The target is a preprotein translocase from Pasteurellaceae, possibly a single domain of it.

Target sequence: MKNLLKMTAIAALTFTSISAFAASQQAEEVKKFQAWEETASKKLEASFDAISVASANSNATETEAAVAAFDKQAAENVAELEALGIKSEEVSPLVSMYKEYVDAEKEVAQLILSQVKSPSLDNAGKVPEAVAKANQKDDAIDKLAEQLEEKFPAE

Starting minibinder sequence: MRRRKARGWFARKVAALDSSLLSSAVEIVKGALTEERIAELEELYEETAEYVREIPSDEEGREEFDEMLEELAEVIEELKEALEEAEQ

In silico complex, binder last:
Amino acid sequence: MKNLLKMTAIAALTFTSISAFAASQQAEEVKKFQAWEETASKKLEASFDAISVASANSNATETEAAVAAFDKQAAENVAELEALGIKSEEVSPLVSMYKEYVDAEKEVAQLILSQVKSPSLDNAGKVPEAVAKANQKDDAIDKLAEQLEEKFPAE
Amino acid sequence: MRRRKARGWFARKVAALDSSLLSSAVEIVKGALTEERIAELEELYEETAEYVREIPSDEEGREEFDEMLEELAEVIEELKEALEEAEQ
Repeated sequence: MKNLLKMTAIAALTFTSISAFAASQQAEEVKKFQAWEETASKKLEASFDAISVASANSNATETEAAVAAFDKQAAENVAELEALGIKSEEVSPLVSMYKEYVDAEKEVAQLILSQVKSPSLDNAGKVPEAVAKANQKDDAIDKLAEQLEEKFPAE
Repeated sequence: MRRRKARGWFARKVAALDSSLLSSAVEIVKGALTEERIAELEELYEETAEYVREIPSDEEGREEFDEMLEELAEVIEELKEALEEAEQ
């Protein structure tokens, strides 16, 4: 009886401690990612609005400058994300997936610039496919973040 | 509790911008339009649709993908009508 109770208590303590620590680390990392992204996303949106304004004026020089500024903002977002120190095996894929996502957004921005410089049916037809690719990467991030929140609740 | 996507702006704004750029391209190229060019655009539509179908239909953001494809399809039909008018 005593030895069985000791073994049960040790196993429960070990499991509880490991689970609590792992959930706290991964939950903290997911929370950091999502909190950071809320602000980072607004900065990307603002830089994209500059592309929209320039392209609506058919101004290739201004559109090229706005795309360069968007690329710079995307690089700053990635640097900020890397500085969050997300390192757990379960959550770190969000970092690489975000990089792939912003790279897909940059591809779309380049296609918009190309369309302003040289309007063509071929370039116009490529934009929906490039957008679909970016949104697939967006959805993959949401799916993983949701799964991690279920597995590692923040409570 | 429902979660709002921080990244949801991209699909909405790009779809609207692309629709505007596609409409501009249609007006520019109507006079040089060919069946071959329309067929090339239809092929791109089909490839894009294949990518979008890999996204679950209940995922957040899927509606923006569907709207993008619908706008591209509308452009293709507009170009077909323009070609038929030129052949009349």

Every structure and outcome here comes from a prediction model, and no binding was measured.

## Mutant 1: A6I+E59Q

In the binder's opening loop, A6 rests against target E37 and hydrogen bonds through its backbone to target S41. Binder E59, in a later loop, lies near the like-charged target D139.

Computed binding goes up, and this mutant becomes the template, the best design so far and the basis for further edits. I6 keeps the alanine's contacts and also reaches target E38, while the neutral Q59 only grazes target N135. Added packing, relief of charge repulsion or both could be responsible.

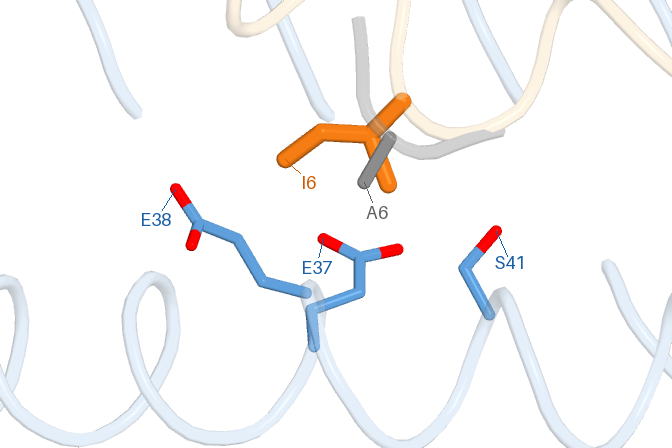
A6I beside target E37, E38 and S41, with the old side chain gray, the new one orange and target residues blue. Only one of the repeated predictions is pictured each time, with dashes for its possible hydrogen bonds; the text counts only contacts that most of the models share.

## Mutant 2: F10I+L22I

Both positions are in the binder's first helix. F10 packs against target F48, E105, V108 and A134, whereas L22 just brushes target A124.

The pair sends computed binding down, and the template stands. The model cannot place the mutant reliably. Losing F10 is the likelier cause, since isoleucine lacks the ring's reach and flat surface, but the edits are not separated.

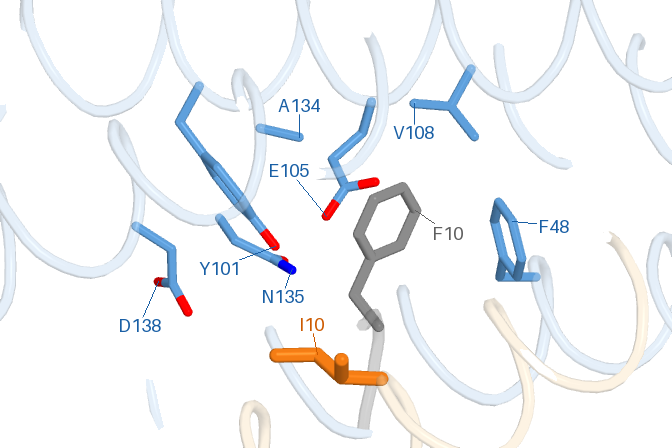
F10I among target residues including F48, E105, V108 and A134.

## Mutant 3: R7E+E47M

Binder R7, in the opening loop, forms salt bridges with target E37, D138 and D142, packs against Y101 and I141, and hydrogen bonds to the D138 backbone. Binder E47, in the second helix, has no lasting target contact.

Computed binding goes down, so neither edit is kept. No dependable binding geometry emerges. A glutamate at position 7 would face the carboxylates that attracted arginine, which is probably the larger problem, though E47M may contribute.

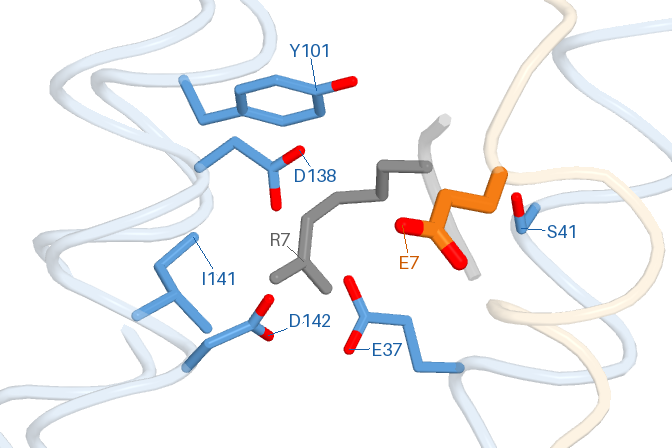
R7E, overlaid on the template's pose, with target E37, Y101, D138, I141 and D142.

## Mutant 4: D18F

D18, in the binder's first helix, lies against target V127.

With this single edit computed binding goes up, and F18 joins the template. The ring packs on target P128. Elsewhere, binder L17 gains contact with target F48 and S52, and binder Y51 with target A132. Aspartate is costly to strip of water, so this nonpolar stretch of the target plausibly prefers an aromatic ring.

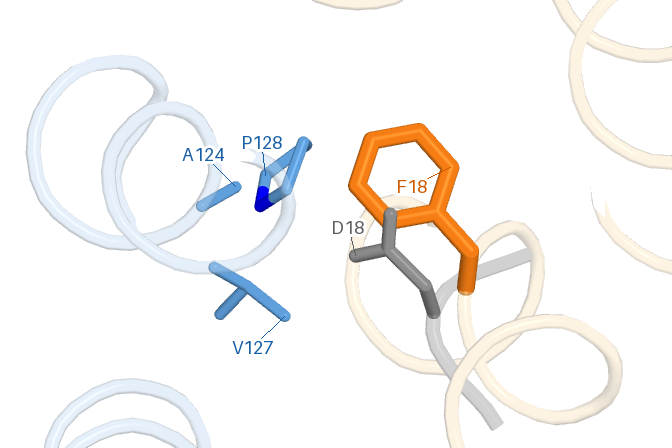
D18F near target A124, V127 and P128.

## Mutant 5: K13Q+L41Y

K13, in the binder's first helix, lies along target E45 and F48 and forms salt bridges with E45 and D49. Binder L41, in the second helix, packs on target L121.

Computed binding goes down sharply, and the mutant is set aside. Its position on the target is too uncertain for contacts to be read. Glutamine gives up the charge that paired with the acids, and tyrosine may crowd L121; either change could account for the loss.

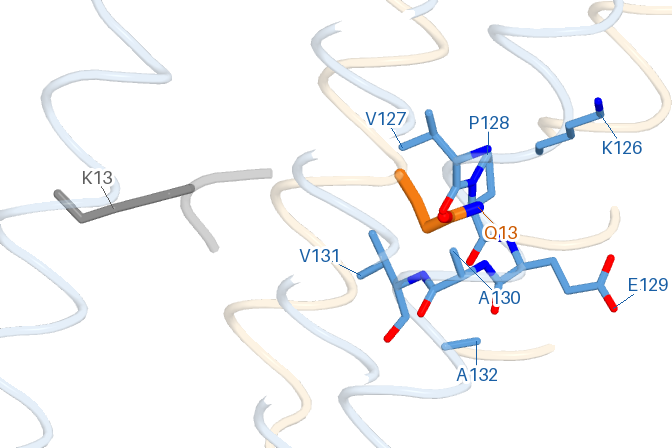
K13Q, overlaid on the template's pose, with target residues K126 through A132.

## Mutant 6: F10V

Binder F10 is now edited alone. In the template its ring sits among target F48, E105, V108 and A134.

The result is a steep drop in computed binding, and F10 stays. Again the model finds no convincing arrangement. Valine is hydrophobic but small, and like isoleucine it branches close to the backbone. Both results suggest that this site needs the size and shape of the ring as well as its nonpolar character.

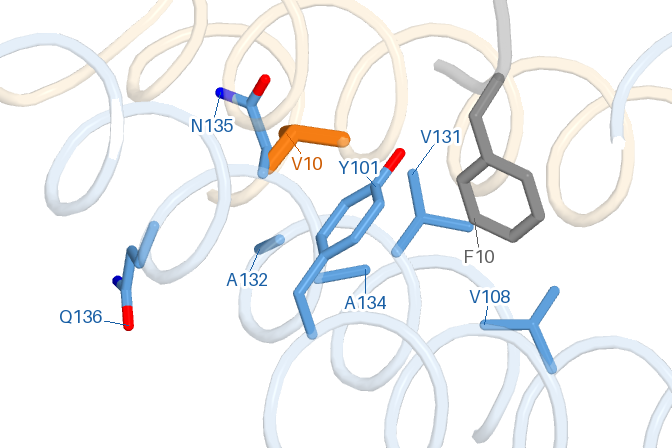
F10V, overlaid on the template's pose, with target residues including Y101, V108, V131 and A134.

## Mutant 7: L17K

L17, in the binder's first helix, packs against target F48 and S52.

Computed binding goes down by a wide margin, leaving the template unchanged. The lysine cannot be assigned trustworthy contacts. One possibility is that its long, positively charged side chain finds no suitable partner in the space leucine occupied.

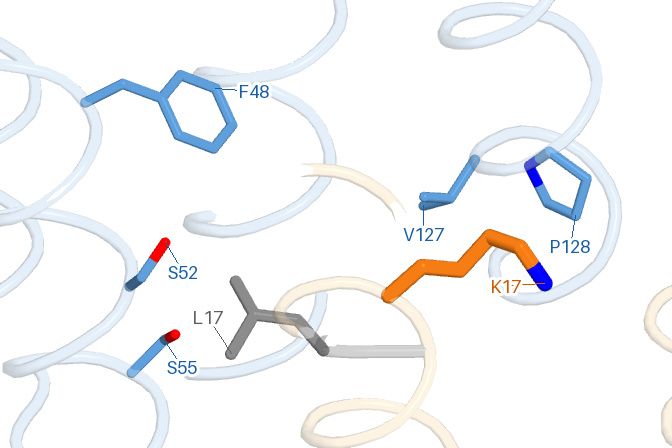
L17K with target F48, S52, S55, V127 and P128.

## Mutant 8: R3K

R3, near the start of the binder's opening loop, only skims target E38.

Here computed binding goes up, and K3 is carried forward. The lysine itself makes no persistent contact. Binder K5 gains a hydrogen bond to target N135, while binder E47 moves near the like-charged target E129. The loop may settle differently, but the contacts do not clearly explain the gain.

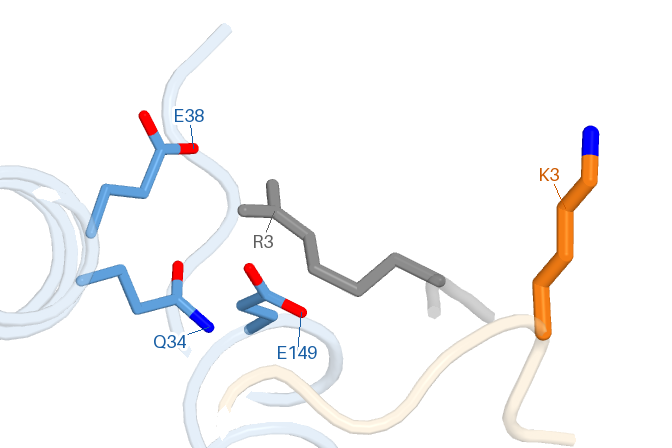
R3K with target Q34, E38 and E149.

## Mutant 9: L17K+V75H

In the current template, binder L17 packs on target S52 and I112. Binder V75, in the third helix, makes marginal contact with target L121.

Computed binding goes far down, and both edits are dropped. The binder shifts: K17 packs on target F48 and V108 and forms a salt bridge with E105, while H75 has no stable partner. Binder I6 loses its hold on target E37 and S41, and binder K5 its bond to target N135. Lysine may reach an acid only by displacing the binder, which would fit its result alone.

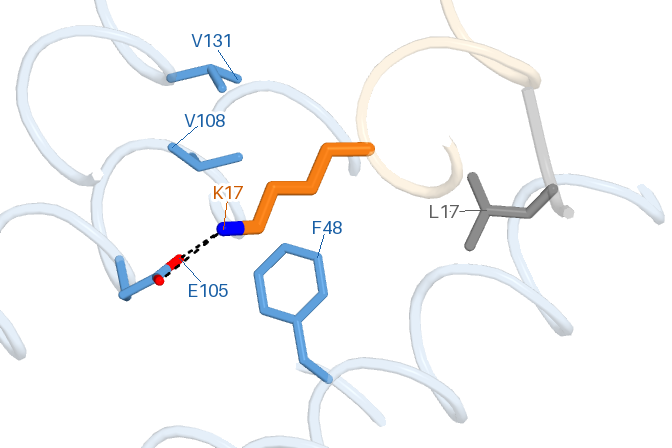
L17K, with the old binder overlaid on the new pose, beside target F48, E105, V108 and V131.

## Mutant 10: K5R

K5, in the binder's opening loop, hydrogen bonds to target N135 and makes a salt bridge with target D138.

Computed binding holds about level, so the template keeps K5. Arginine preserves those interactions and adds salt bridges to target D139 and D142. Exposed ion pairs compete with water, which may be why the additions bring no evident benefit.

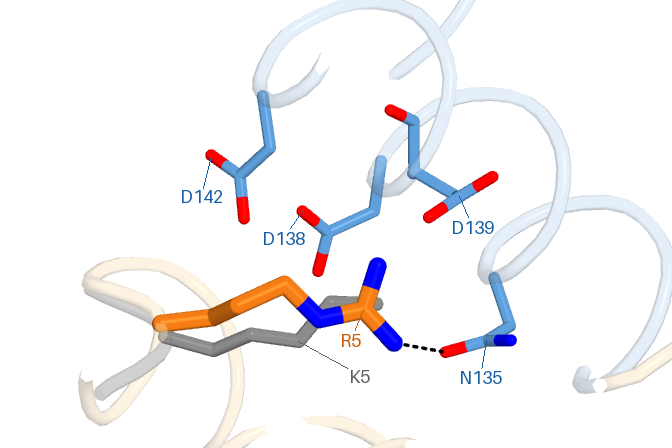
K5R facing target N135, D138, D139 and D142.

## Mutant 11: K5Y+L22W

Binder K5 is paired with target N135 and D138, and binder L22 lightly touches target L121 and A124.

Together the edits drive computed binding steeply down, and neither is retained. The binder moves, with neither new ring in steady contact, and binder I6 and R7 lose their packing on target E37. Since arginine was tolerated at position 5, losing the positive charge may matter, but the bulk of W22 could also force the shift.

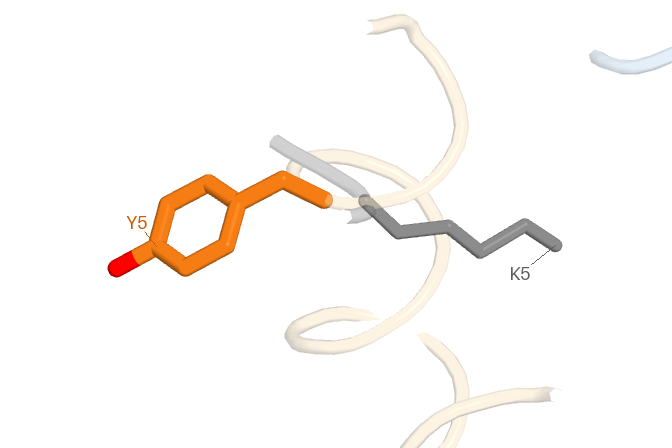
K5Y, with the old binder overlaid on the new pose and no target residue close enough to draw.

## Mutant 12: L72V

L72, in the binder's third helix, makes only glancing contact with target G125.

There is little change in computed binding, and the template stands. V72 has no consistent target contact, yet the binder repositions. Binder R12 gains a salt bridge to target E45 and binder F18 reaches target V131, while the opening loop loses contacts with target E37, Y101 and N135. These gains and losses may roughly cancel.

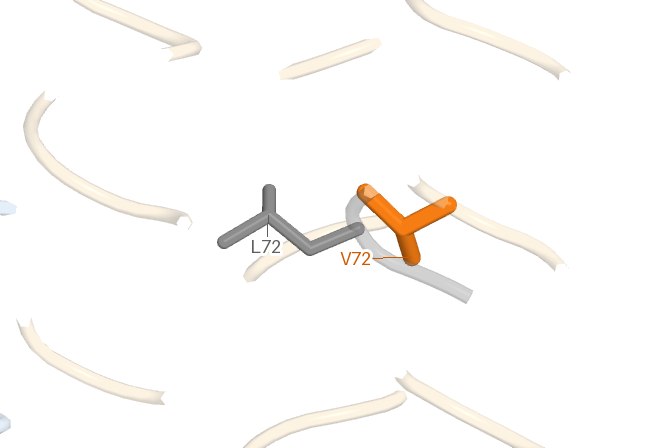
L72V, with the old binder overlaid on the new pose and no target residue within drawing range.

## Mutant 13: W9F+T48I

W9, in the binder's first helix, hydrogen bonds to target S41 and packs on target L44, E45 and F48. Binder T48, in the second helix, contacts target P128 and E129.

Computed binding stays much the same, and the edits are not adopted. In a shifted pose, F9 keeps target F48 and meets E105, V131 and N135, while binder I48 stays on target P128. Phenylalanine cannot donate tryptophan's hydrogen bond, but new packing, including binder L21 on target A124 and V127, may compensate.

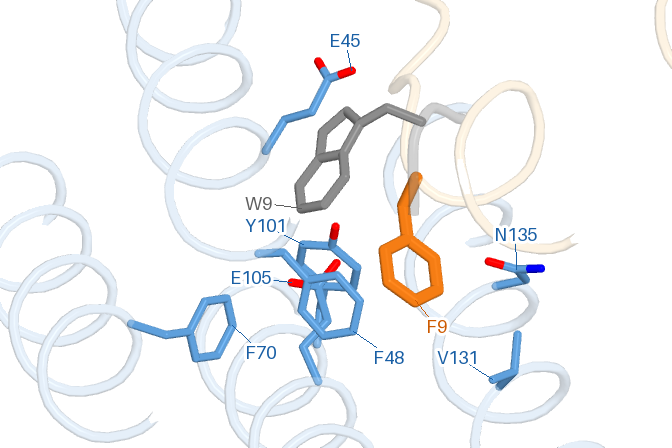
W9F among target residues including E45, F48, E105, V131 and N135.

## Mutant 14: A11V+E54K

A11, in the binder's first helix, scarcely reaches target V131. Binder E54, in the second helix, has a similarly faint contact with target Q136.

Computed binding goes up, and both edits enter the template. V11 packs on target N135, while K54 has no regular partner. Binder Y51 and Q59 gain hydrogen bonds to target E129 and N135, respectively, though some packing is lost elsewhere. Valine may fill a gap, and lysine may better suit the acidic target; their shares are unknown.

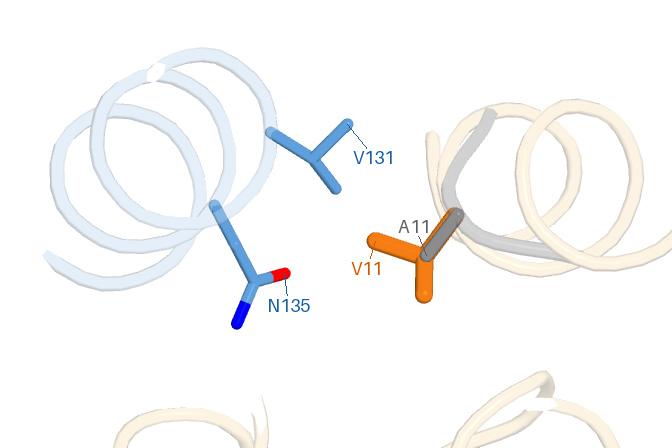
A11V next to target V131 and N135.

## Mutant 15: L17E+T48S

Binder L17 packs against target F48, S52 and I112, and binder T48 against target P128.

The combination moves computed binding up and becomes the template. E17 retains leucine's packing partners and adds hydrogen bonds to target S52 and S55, while binder S48 remains on target P128. Glutamate's carboxylate can accept bonds from serine hydroxyls, which lysine's ammonium group cannot. That could explain their different outcomes, although T48S may share the credit.

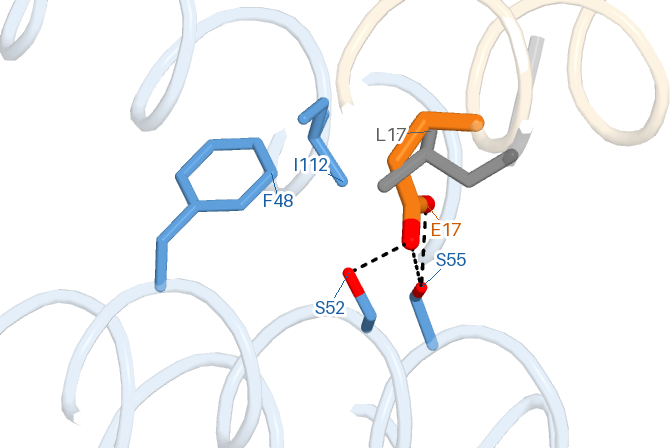
L17E with target F48, S52, S55 and I112.

## What the target wants from a binder

The best design overall is mutant 15, which carries R3K+A6I+A11V+L17E+D18F+T48S+E54K+E59Q. Its computed binding is far above that of the starting design, and its interface is predicted with confidence.

Final sequence: MRKRKIRGWFVRKVAAEFSSLLSSAVEIVKGALTEERIAELEELYEESAEYVRKIPSDQEGREEFDEMLEELAEVIEELKEALEEAEQ

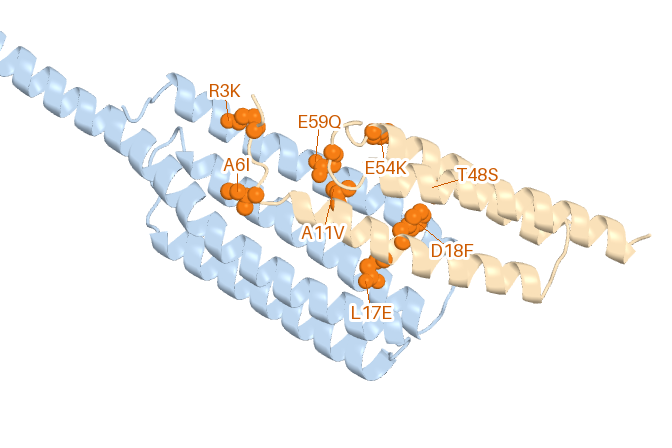
The final complex, with the target pale blue, the binder pale orange and side chains that differ from the start as orange spheres.

The predictions favor a nonpolar center on the binder's first helix. Binder F10 and V14 pack against target F48, V108 and V131, with binder W9 alongside, and binder F18 covers target V127 and P128. The evidence for aromatic rings is clearest at positions 10 and 18, each edited alone. Farther along, binder I28, V29, L41 and L44 gather around target L121.

Around this center, the predictions favor matched polar groups: positive side chains at binder positions 5 and 7 for target E37, D138, D139 and D142, and at position 13 for target E45 and D49. Position 17 appears to suit a side chain that both packs and accepts hydrogen bonds from target S52 and S55. Modestly larger nonpolar residues at binder positions 6 and 11 accompany computed gains, though only in paired edits.

The predictions argue against small branched residues at binder position 10 and lysine at 17. Less certainly, they disfavor removing the positive charge at 5, 7 or 13, or placing large rings at 22 or 41.